# Mutations at a nanobody interface with a DUF2087 domain

A phenylalanine on a helix, flanked by a leucine and an aspartate, marked the centre of the binding site on the target, a DUF2087 domain-containing protein from Alphaproteobacteria. The binder was a 118-residue nanobody. All structures and binding effects described here came from computation, not experiment.

Target sequence: MSGLISEDGVVTRWPSRAADKTLVLDFLATKFEAGRDYAEREVNDILKRHHSFGDWALLRRELVESGRLQRDARVGRYWAPAPTS

Starting nanobody: QVKLEESGGGLVQAGGSLRLSCAASGRTSSIGIMGWFRQTPGKERELVAAINWNSGITHYADSVKGRFTISRDNAKSTVYLQMNSLKPEDTAVYYCAAFVWLVPGPYWGPGTQVTVSS

Co-folded model of the target and the binder:
């Protein structure tokens, strides 16, 4: 039985339960450096390394919609906000 | 660098209980998620339970839901797995894992054997 996150630190599916979605997004957010500016390709590459179902666009959108990544659509740049204390 | 050390494994009869502990040391302020995996021979390690270090949000594999509880004590940098109503199919090596900010792979403990006899 395959778990939500594999032994290699890879998310194996986009889950249906809201709490599991939150855990996945929290996990993926740990792969981004706070305050660092990323091109979309760099975000995609990080997501490709940490999930196995080929839908980095979904995951990127979910990270932005949840506020874990921020996006400036005018310049196509992303960044992670500083963690709250 | 985070170092993990598990304790609490052993031999127990079906229906019994065990509590596993995993103490983390090193750069523990950078831990994002802690979890427990288990492994039987010939298989990959499978996720049993996970907890977000800060929020306390938990996840459980379907096979253990309602029987196992993950918890954490941030002051002691420790996670626990309370295993109740143990079954022979829970027999495995249990590994503690820490998923750390900006680290690609998890840190692992050495593992602790849990054996459930009928």
């Amino acid at each position: 039985m395959s778990g939500l996150i594999s032994e290699d630190g890879v998310v194996t599916r986009w889950p249906s339960r809201a709490a599991d979605k939150t855990l996945v997004l929290d996990f993926l957010a740990t792969k981004f450096e706070a305050g660092r500016d990323y091109a979309e390709r760099e975000v995609n590459d990080i997501l490709k390394r940490h999930h196995s179902f080929g839908d980095w666009a979904l995951l990127r959108r979910e990270l932005v919609e949840s506020g874990r990544l921020q996006r400036d659509a005018r310049v196509g740049r992303y960044w992670a906000p500083a963690p709250t204390s | 660098q985070v170092k993990l050390e598990e304790s609490g494994g052993g031999l127990v009869q079906a229906g019994g209980s065990l509590r596993l502990s995993c103490a983390a040391s090193g750069r523990t302020s950078s831990i994002g998620i802690m979890g427990w995996f288990r492994q039987t021979p010939g298989k990959e390690r499978e996720l049993v339970a996970a907890i977000n270090w800060n929020s306390g949000i938990t996840h459980y594999a379907d096979s253990v839901k309602g029987r196992f509880t993950i918890s954490r004590d941030n002051a002691k940098s420790t996670v626990y797995l309370q295993m109740n109503s143990l079954k022979p199919e829970d027999t495995a090596v249990y590994y503690c894992a820490a998923f750390v900010w900006l680290v690609p792979g998890p840190y692992w403990g050495p593992g602790t054997q849990v054996t459930v006899s009928s």

Residues were numbered sequentially along each chain, not by an antibody scheme. In the starting model, binder Ile33 in CDR1 and Phe99 in CDR3 met at target Phe27. CDR2 lay along the target helix spanning Ala19 to Asp26, CDR3 reached target Thr30 to Glu33, and the framework rested on target Ser6 and Glu7. Every mutation was made in the nanobody, and each mutant was compared with its parent, the best design up to that point.

## Pro104 to threonine

With threonine in place of Pro104 in CDR3, the predicted interface was far better than the parent's. Proline had grazed target Lys31 and His50; threonine grazed only His50, while binder Phe99 gained contact with target Gly9. These small differences hardly explained the gain, though removing the proline ring may have let the loop settle differently. This mutant became the parent.

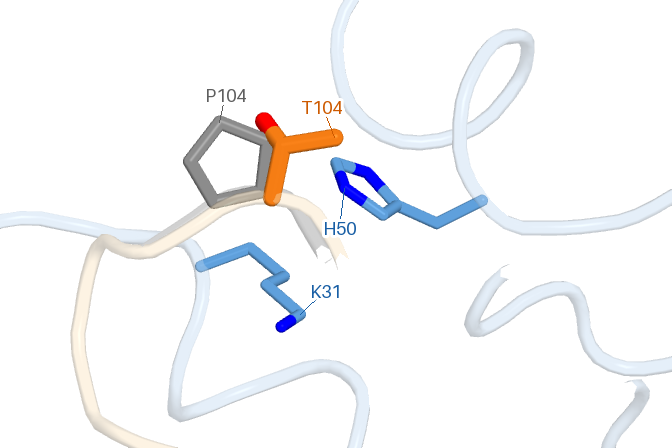
Threonine in place of Pro104 near target Lys31 and His50, with the old side chain gray, the new one orange and target residues blue. Throughout, dashed lines are the polar contacts of just the one model drawn; the text goes by what most predictions agree on, which may be fewer bonds.

## Asn54 to serine, Trp101 to arginine

Serine in place of Asn54, with arginine in place of Trp101, was predicted to bind more tightly than the parent. Neither residue at CDR2 position 54 held a steady contact. In CDR3, arginine kept tryptophan's contact with target Thr30 but not Ala29, and the backbone of binder Val100 gained a hydrogen bond to target Lys31. Neither mutation could be credited alone, and both were carried forward.

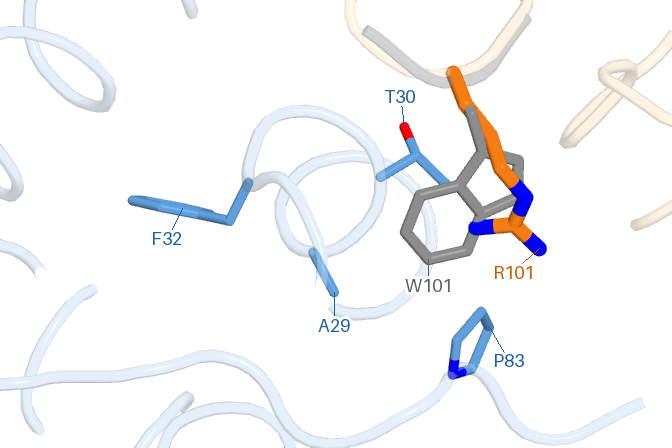
Arginine in place of Trp101, with target Ala29, Thr30, Phe32 and Pro83.

## Arg101 to isoleucine

Predicted affinity with isoleucine in place of Arg101 stood far below the parent's. Both side chains lay against target Thr30, so the contacts did not explain the loss. A shorter, beta-branched residue may have suited this stretch of loop poorly.

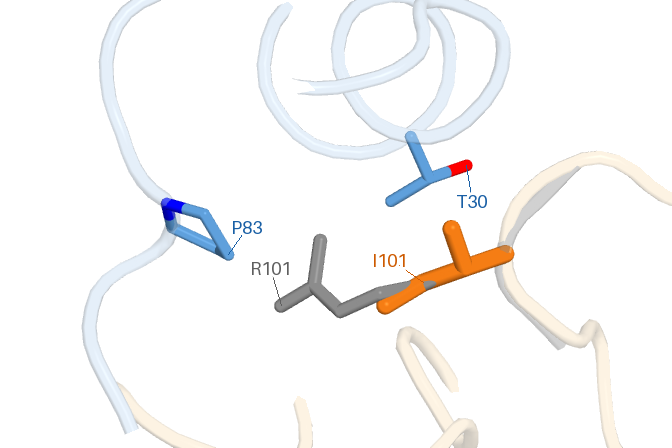
Isoleucine in place of Arg101, with target Thr30 and Pro83.

## Ile57 to glutamine, Val103 to aspartate

The modelled interface with glutamine in place of Ile57 and aspartate in place of Val103 was far worse than the parent's. In CDR2, the polar glutamine retained target Thr22 but lost the nonpolar contact with Ala19. Aspartate kept the backbone hydrogen bond to target Lys31. Binder Val100 and Thr104 lost the hydrogen bonds they made in the parent to target Lys31 and His50, and a new salt bridge from binder Asp62 to target Arg17 evidently did not compensate.

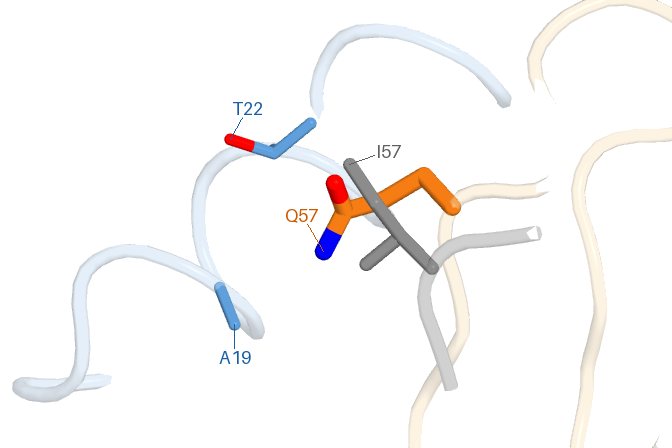
Glutamine in place of Ile57, with target Ala19 and Thr22.

## Ile33 to asparagine, Leu102 to arginine

Asparagine in place of Ile33, with arginine in place of Leu102, gave a far looser predicted complex that could not be reliably positioned. Ile33 had covered target Leu23 and Phe27, and Leu102 in CDR3 had rested on target Lys31, Phe32 and Glu33. Making both hydrophobic residues polar plausibly removed two anchors at once.

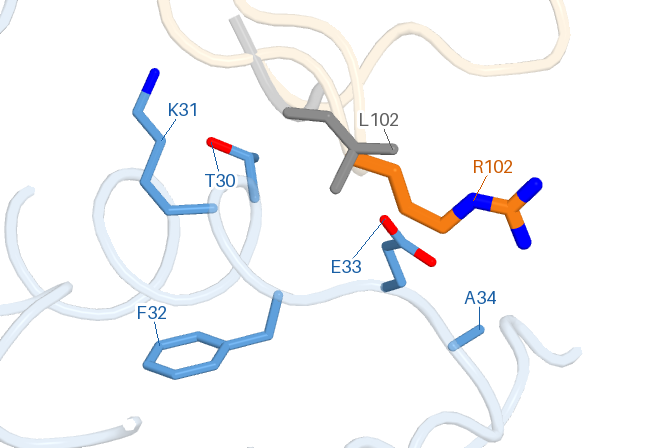
Arginine in place of Leu102, with target residues Thr30 to Ala34.

## Leu102 to arginine

With only arginine in place of Leu102, computed affinity fell far below the parent's. The backbone hydrogen bond to target Thr30 survived, and a salt bridge formed with target Glu33. However, arginine lost the packing on target Lys31 and Phe32 and approached the like-charged target Arg36. Nonpolar fit appeared to matter more here than an ion pair.

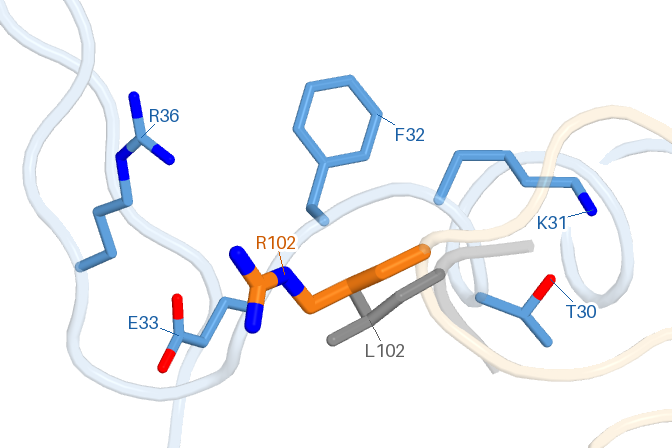
Arginine in place of Leu102, with target Thr30, Lys31, Phe32, Glu33 and Arg36.

## His59 to isoleucine, Leu102 to tyrosine

Isoleucine in place of His59 and tyrosine in place of Leu102 produced a far poorer predicted interface. In CDR2, isoleucine still touched target Asp20 and Leu23, but could not replace histidine's hydrogen bond to Asp20 and no longer reached Leu4. Tyrosine kept target Phe32 and Glu33 but lost Lys31, as did the backbone of binder Val100. Either mutation could have been responsible.

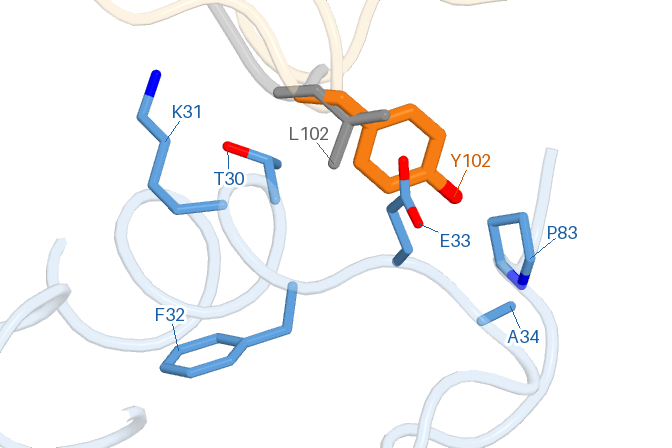
Tyrosine in place of Leu102, with target Thr30 to Ala34 and Pro83.

## Pro106 to glycine

Glycine in place of Pro106 was predicted to bind about as tightly as the parent. This CDR3 proline had only brushed target Glu7, Asp8 and Gly9. Glycine made no steady contact, but binder Gly105 gained a backbone hydrogen bond with target Asp8, perhaps offsetting the loss. The mutation was not retained.

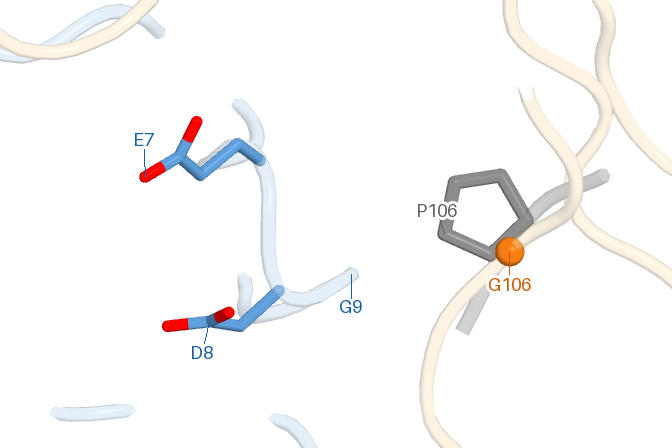
Glycine in place of Pro106, with target Glu7, Asp8 and Gly9.

## Asn52 to glutamate, Ile57 to methionine

Expected affinity with glutamate in place of Asn52 and methionine in place of Ile57 lay far below the parent's. In CDR2, asparagine's hydrogen bond to target Asp26 gave way to two neighbouring negative charges, a likely source of repulsion. Methionine, like glutamine before it, kept target Thr22 but lost Ala19. Binder Arg45 gained a salt bridge with target Glu7, while binder Phe37 and Phe99 lost contact with target Ser6 and Gly9, respectively.

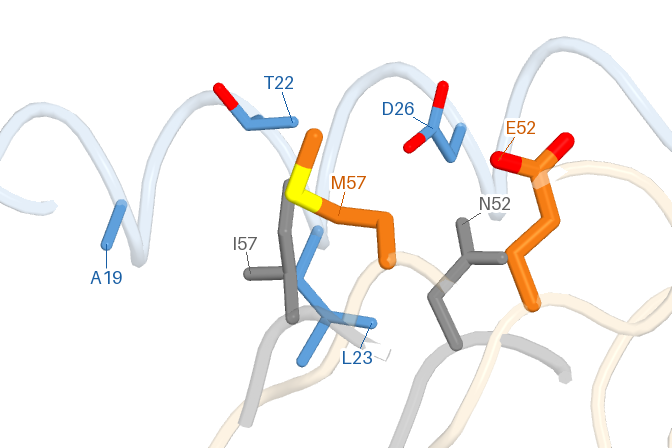
Methionine in place of Ile57 and glutamate in place of Asn52, with target Ala19, Thr22, Leu23 and Asp26.

## Ile33 to valine, Leu102 to tyrosine

For valine in place of Ile33 with tyrosine in place of Leu102, the computed interface was far worse than the parent's. Valine, one carbon smaller, reached target Phe27 but not Leu23. Tyrosine added a hydrogen bond to the backbone of target Ala34, yet again missed Lys31. Lost packing at either position may have outweighed the new bond.

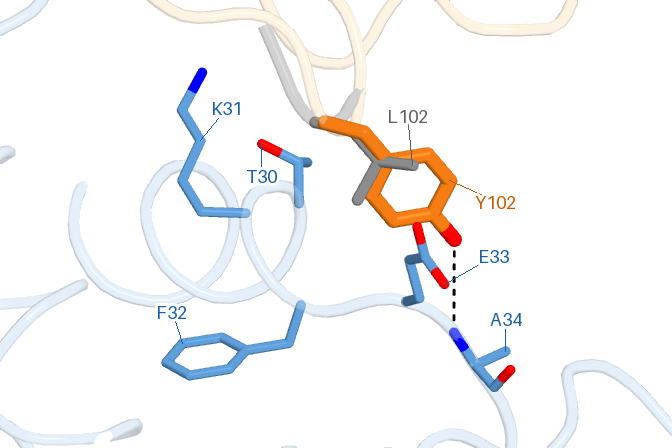
Tyrosine in place of Leu102, with target residues Thr30 to Ala34.

## Phe99 to tyrosine, Gly105 to glutamate

Tyrosine in place of Phe99, with glutamate in place of Gly105, was predicted to bind far more loosely. Tyrosine preserved the ring's contacts with target Ile5, Gly9 and Phe27 and added a hydrogen bond to the backbone of target Ser6. Glutamate placed a negative charge beside target Asp8, which glycine had only skimmed. Repulsion was a plausible cause, although a cost of burying the tyrosine hydroxyl could not be excluded.

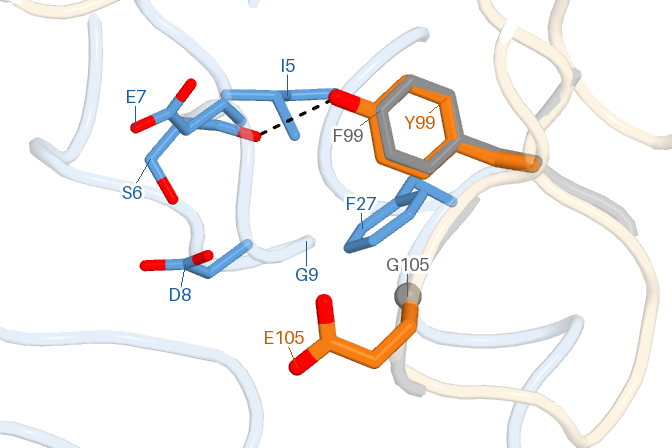
Tyrosine in place of Phe99 and glutamate in place of Gly105, with target Ile5 to Gly9 and Phe27.

## Arg101 to asparagine, Gly105 to histidine

Modelled affinity with asparagine in place of Arg101 and histidine in place of Gly105 stood far below the parent's. Asparagine still met target Thr30, and histidine, like glycine, only grazed target Asp8. Binder Val100 and Thr104 lost their hydrogen bonds to target Lys31 and His50, suggesting that CDR3 had shifted.

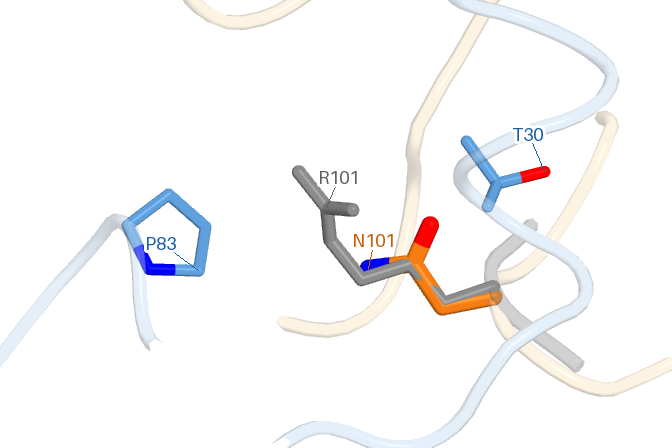
Asparagine in place of Arg101, with target Thr30 and Pro83.

## Ile33 to methionine, Phe99 to glycine

Methionine in place of Ile33 and glycine in place of Phe99 gave a far worse predicted interface, with no dependable binding orientation. Both original residues had pressed on target Phe27. Removing the ring that also covered target Ile5 and Gly9 probably left a hydrophobic gap, though methionine's share in the loss was unknown.

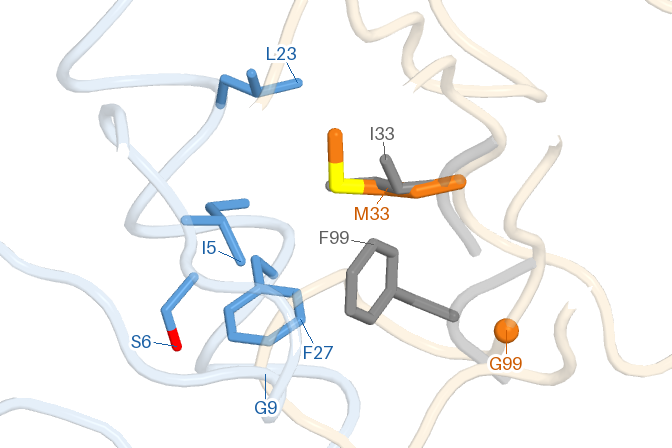
Glycine in place of Phe99 and methionine in place of Ile33, overlaid on the parent's pose, with target Ile5, Ser6, Gly9, Leu23 and Phe27.

## Pro106 to isoleucine

Isoleucine in place of Pro106 made predicted binding far looser. It packed against target Glu7 and Gly9, which proline had only brushed, but binder Phe37, His59 and Phe99 lost packing on target Glu7, Asp20 and Gly9, respectively. Since glycine had been tolerated, the added bulk may have displaced better contacts.

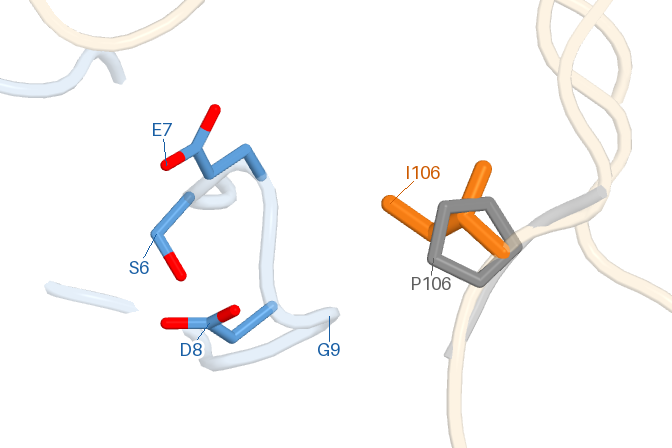
Isoleucine in place of Pro106, with target residues Ser6 to Gly9.

## Val100 to histidine, Arg101 to leucine

With histidine in place of Val100 and leucine in place of Arg101, computed affinity dropped far below the parent's. These CDR3 positions had supplied a backbone hydrogen bond to target Lys31 and packing on Thr30. The mutant's placement was too uncertain for contacts to explain the loss.

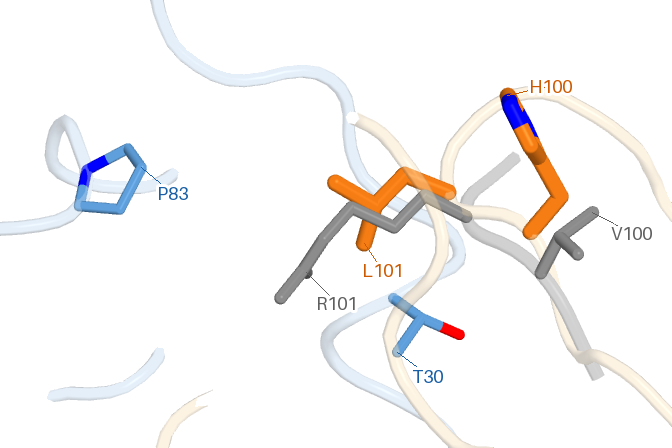
Leucine in place of Arg101 and histidine in place of Val100, with target Thr30 and Pro83.

## Thr58 to asparagine, Thr104 to lysine

The predicted interface with asparagine in place of Thr58 and lysine in place of Thr104 was about equal to the parent's. CDR2 position 58 only skimmed target Asp20 in either form. Lysine stayed against target His50 but exchanged threonine's hydrogen bond to it for one to the backbone of target Asp8, apparently an even trade. Neither mutation was kept.

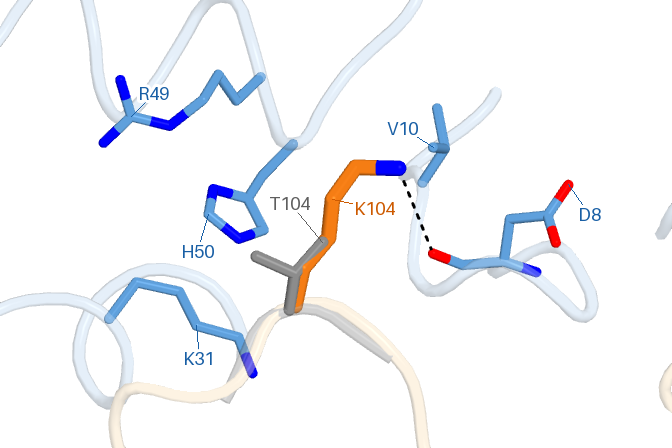
Lysine in place of Thr104, with target Asp8, Val10, Lys31, Arg49 and His50.

## Val100 to glutamine, Arg101 to threonine

Glutamine in place of Val100, with threonine in place of Arg101, was expected to bind far more loosely than the parent. The backbone hydrogen bond to target Lys31 and the packing on Thr30 both persisted, leaving the loss unexplained by contacts. The result resembled those of the other mutants that had shortened Arg101.

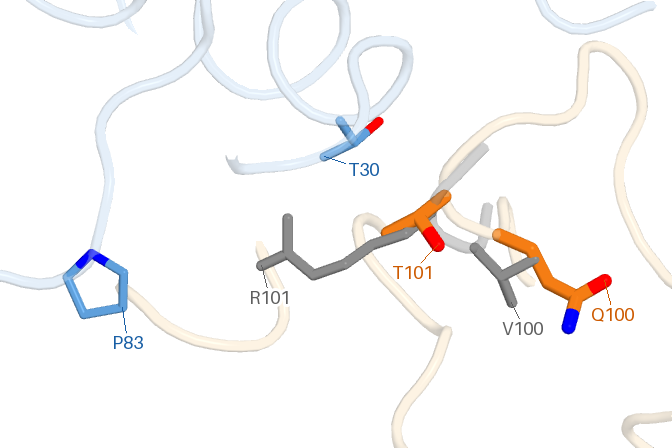
Threonine in place of Arg101 and glutamine in place of Val100, with target Thr30 and Pro83.

## Asn52 to glutamate, Gly105 to valine

Predicted affinity with glutamate in place of Asn52 and valine in place of Gly105 lay far below the parent's. Glutamate again exchanged a hydrogen bond to target Asp26 for a like-charge encounter. Valine only grazed target Asp8, but may have restricted a backbone that glycine left flexible.

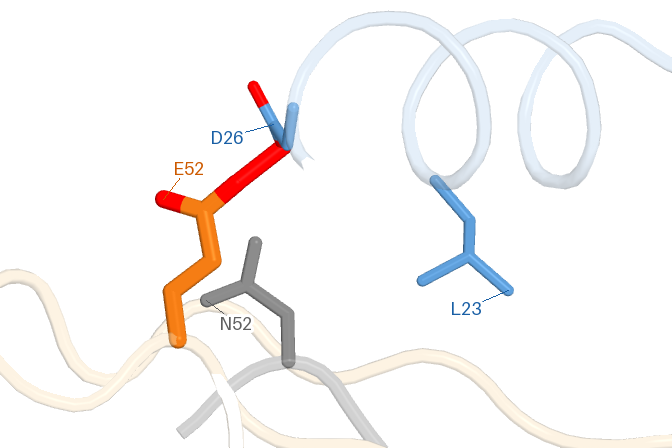
Glutamate in place of Asn52, with target Leu23 and Asp26.

## Arg101 to tyrosine, Val103 to lysine

With tyrosine in place of Arg101 and lysine in place of Val103, the computed interface was better than the parent's. Tyrosine lay on target Thr30 as arginine had, and lysine kept the backbone hydrogen bond to target Lys31. The unchanged contacts neither explained the gain nor assigned it to one mutation. Both were carried forward.

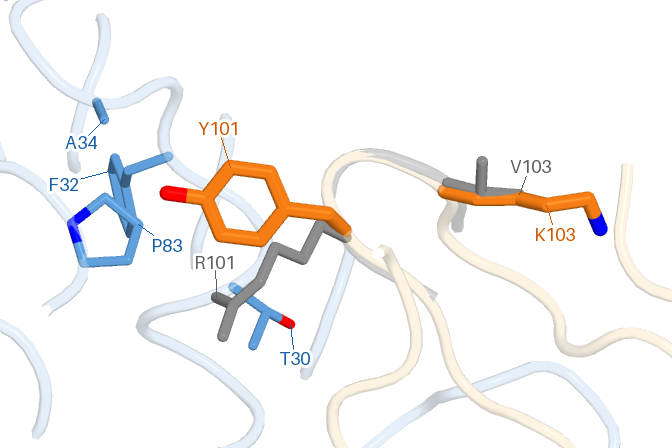
Tyrosine in place of Arg101 and lysine in place of Val103, with target Thr30, Phe32, Ala34 and Pro83.

## The resulting design

This last mutant was the best overall. It differed from the start by Ser54, Tyr101, Lys103 and Thr104, and was predicted to bind far better, with a confidently modelled interface.

Final nanobody: QVKLEESGGGLVQAGGSLRLSCAASGRTSSIGIMGWFRQTPGKERELVAAINWSSGITHYADSVKGRFTISRDNAKSTVYLQMNSLKPEDTAVYYCAAFVYLKTGPYWGPGTQVTVSS

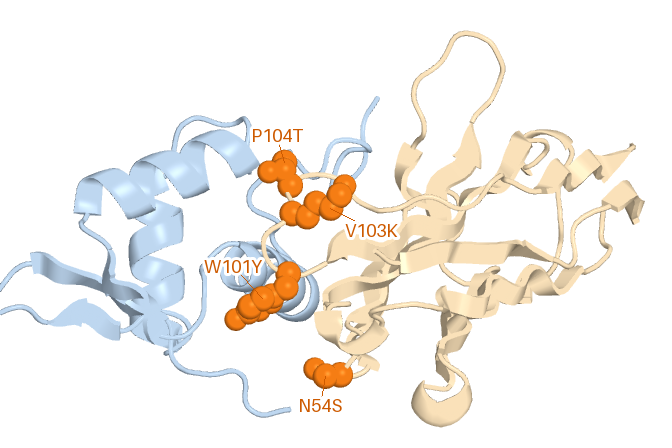
The final complex, with the target pale blue, the binder pale orange and side chains that differ from the start as orange spheres.

## What the predictions favored

The predictions favored hydrophobic binder residues at the core: Ile33 and Phe99 on target Phe27, Ile57 on target Ala19 and Thr22, and Leu102 across target Lys31 to Glu33. Target Asp26 and Asp20 were suited by the hydrogen-bond donors Asn52 and His59. Apart from Leu102, these preferences rested on paired mutations.

CDR3 held target Thr30 and Lys31 through backbone hydrogen bonds at positions 100, 102 and 103. The best designs carried tyrosine or arginine at 101, whereas every mutant with a smaller residue there fared far worse. Threonine was favored over proline at 104, beside target His50, and lysine appeared tolerable. Glycine at 105 and proline or glycine at 106 suited the target loop around Asp8.

The predictions disfavored acidic side chains facing target Asp26 or Asp8, added bulk at binder positions 105 and 106, and new polar bonds gained at the expense of hydrophobic packing.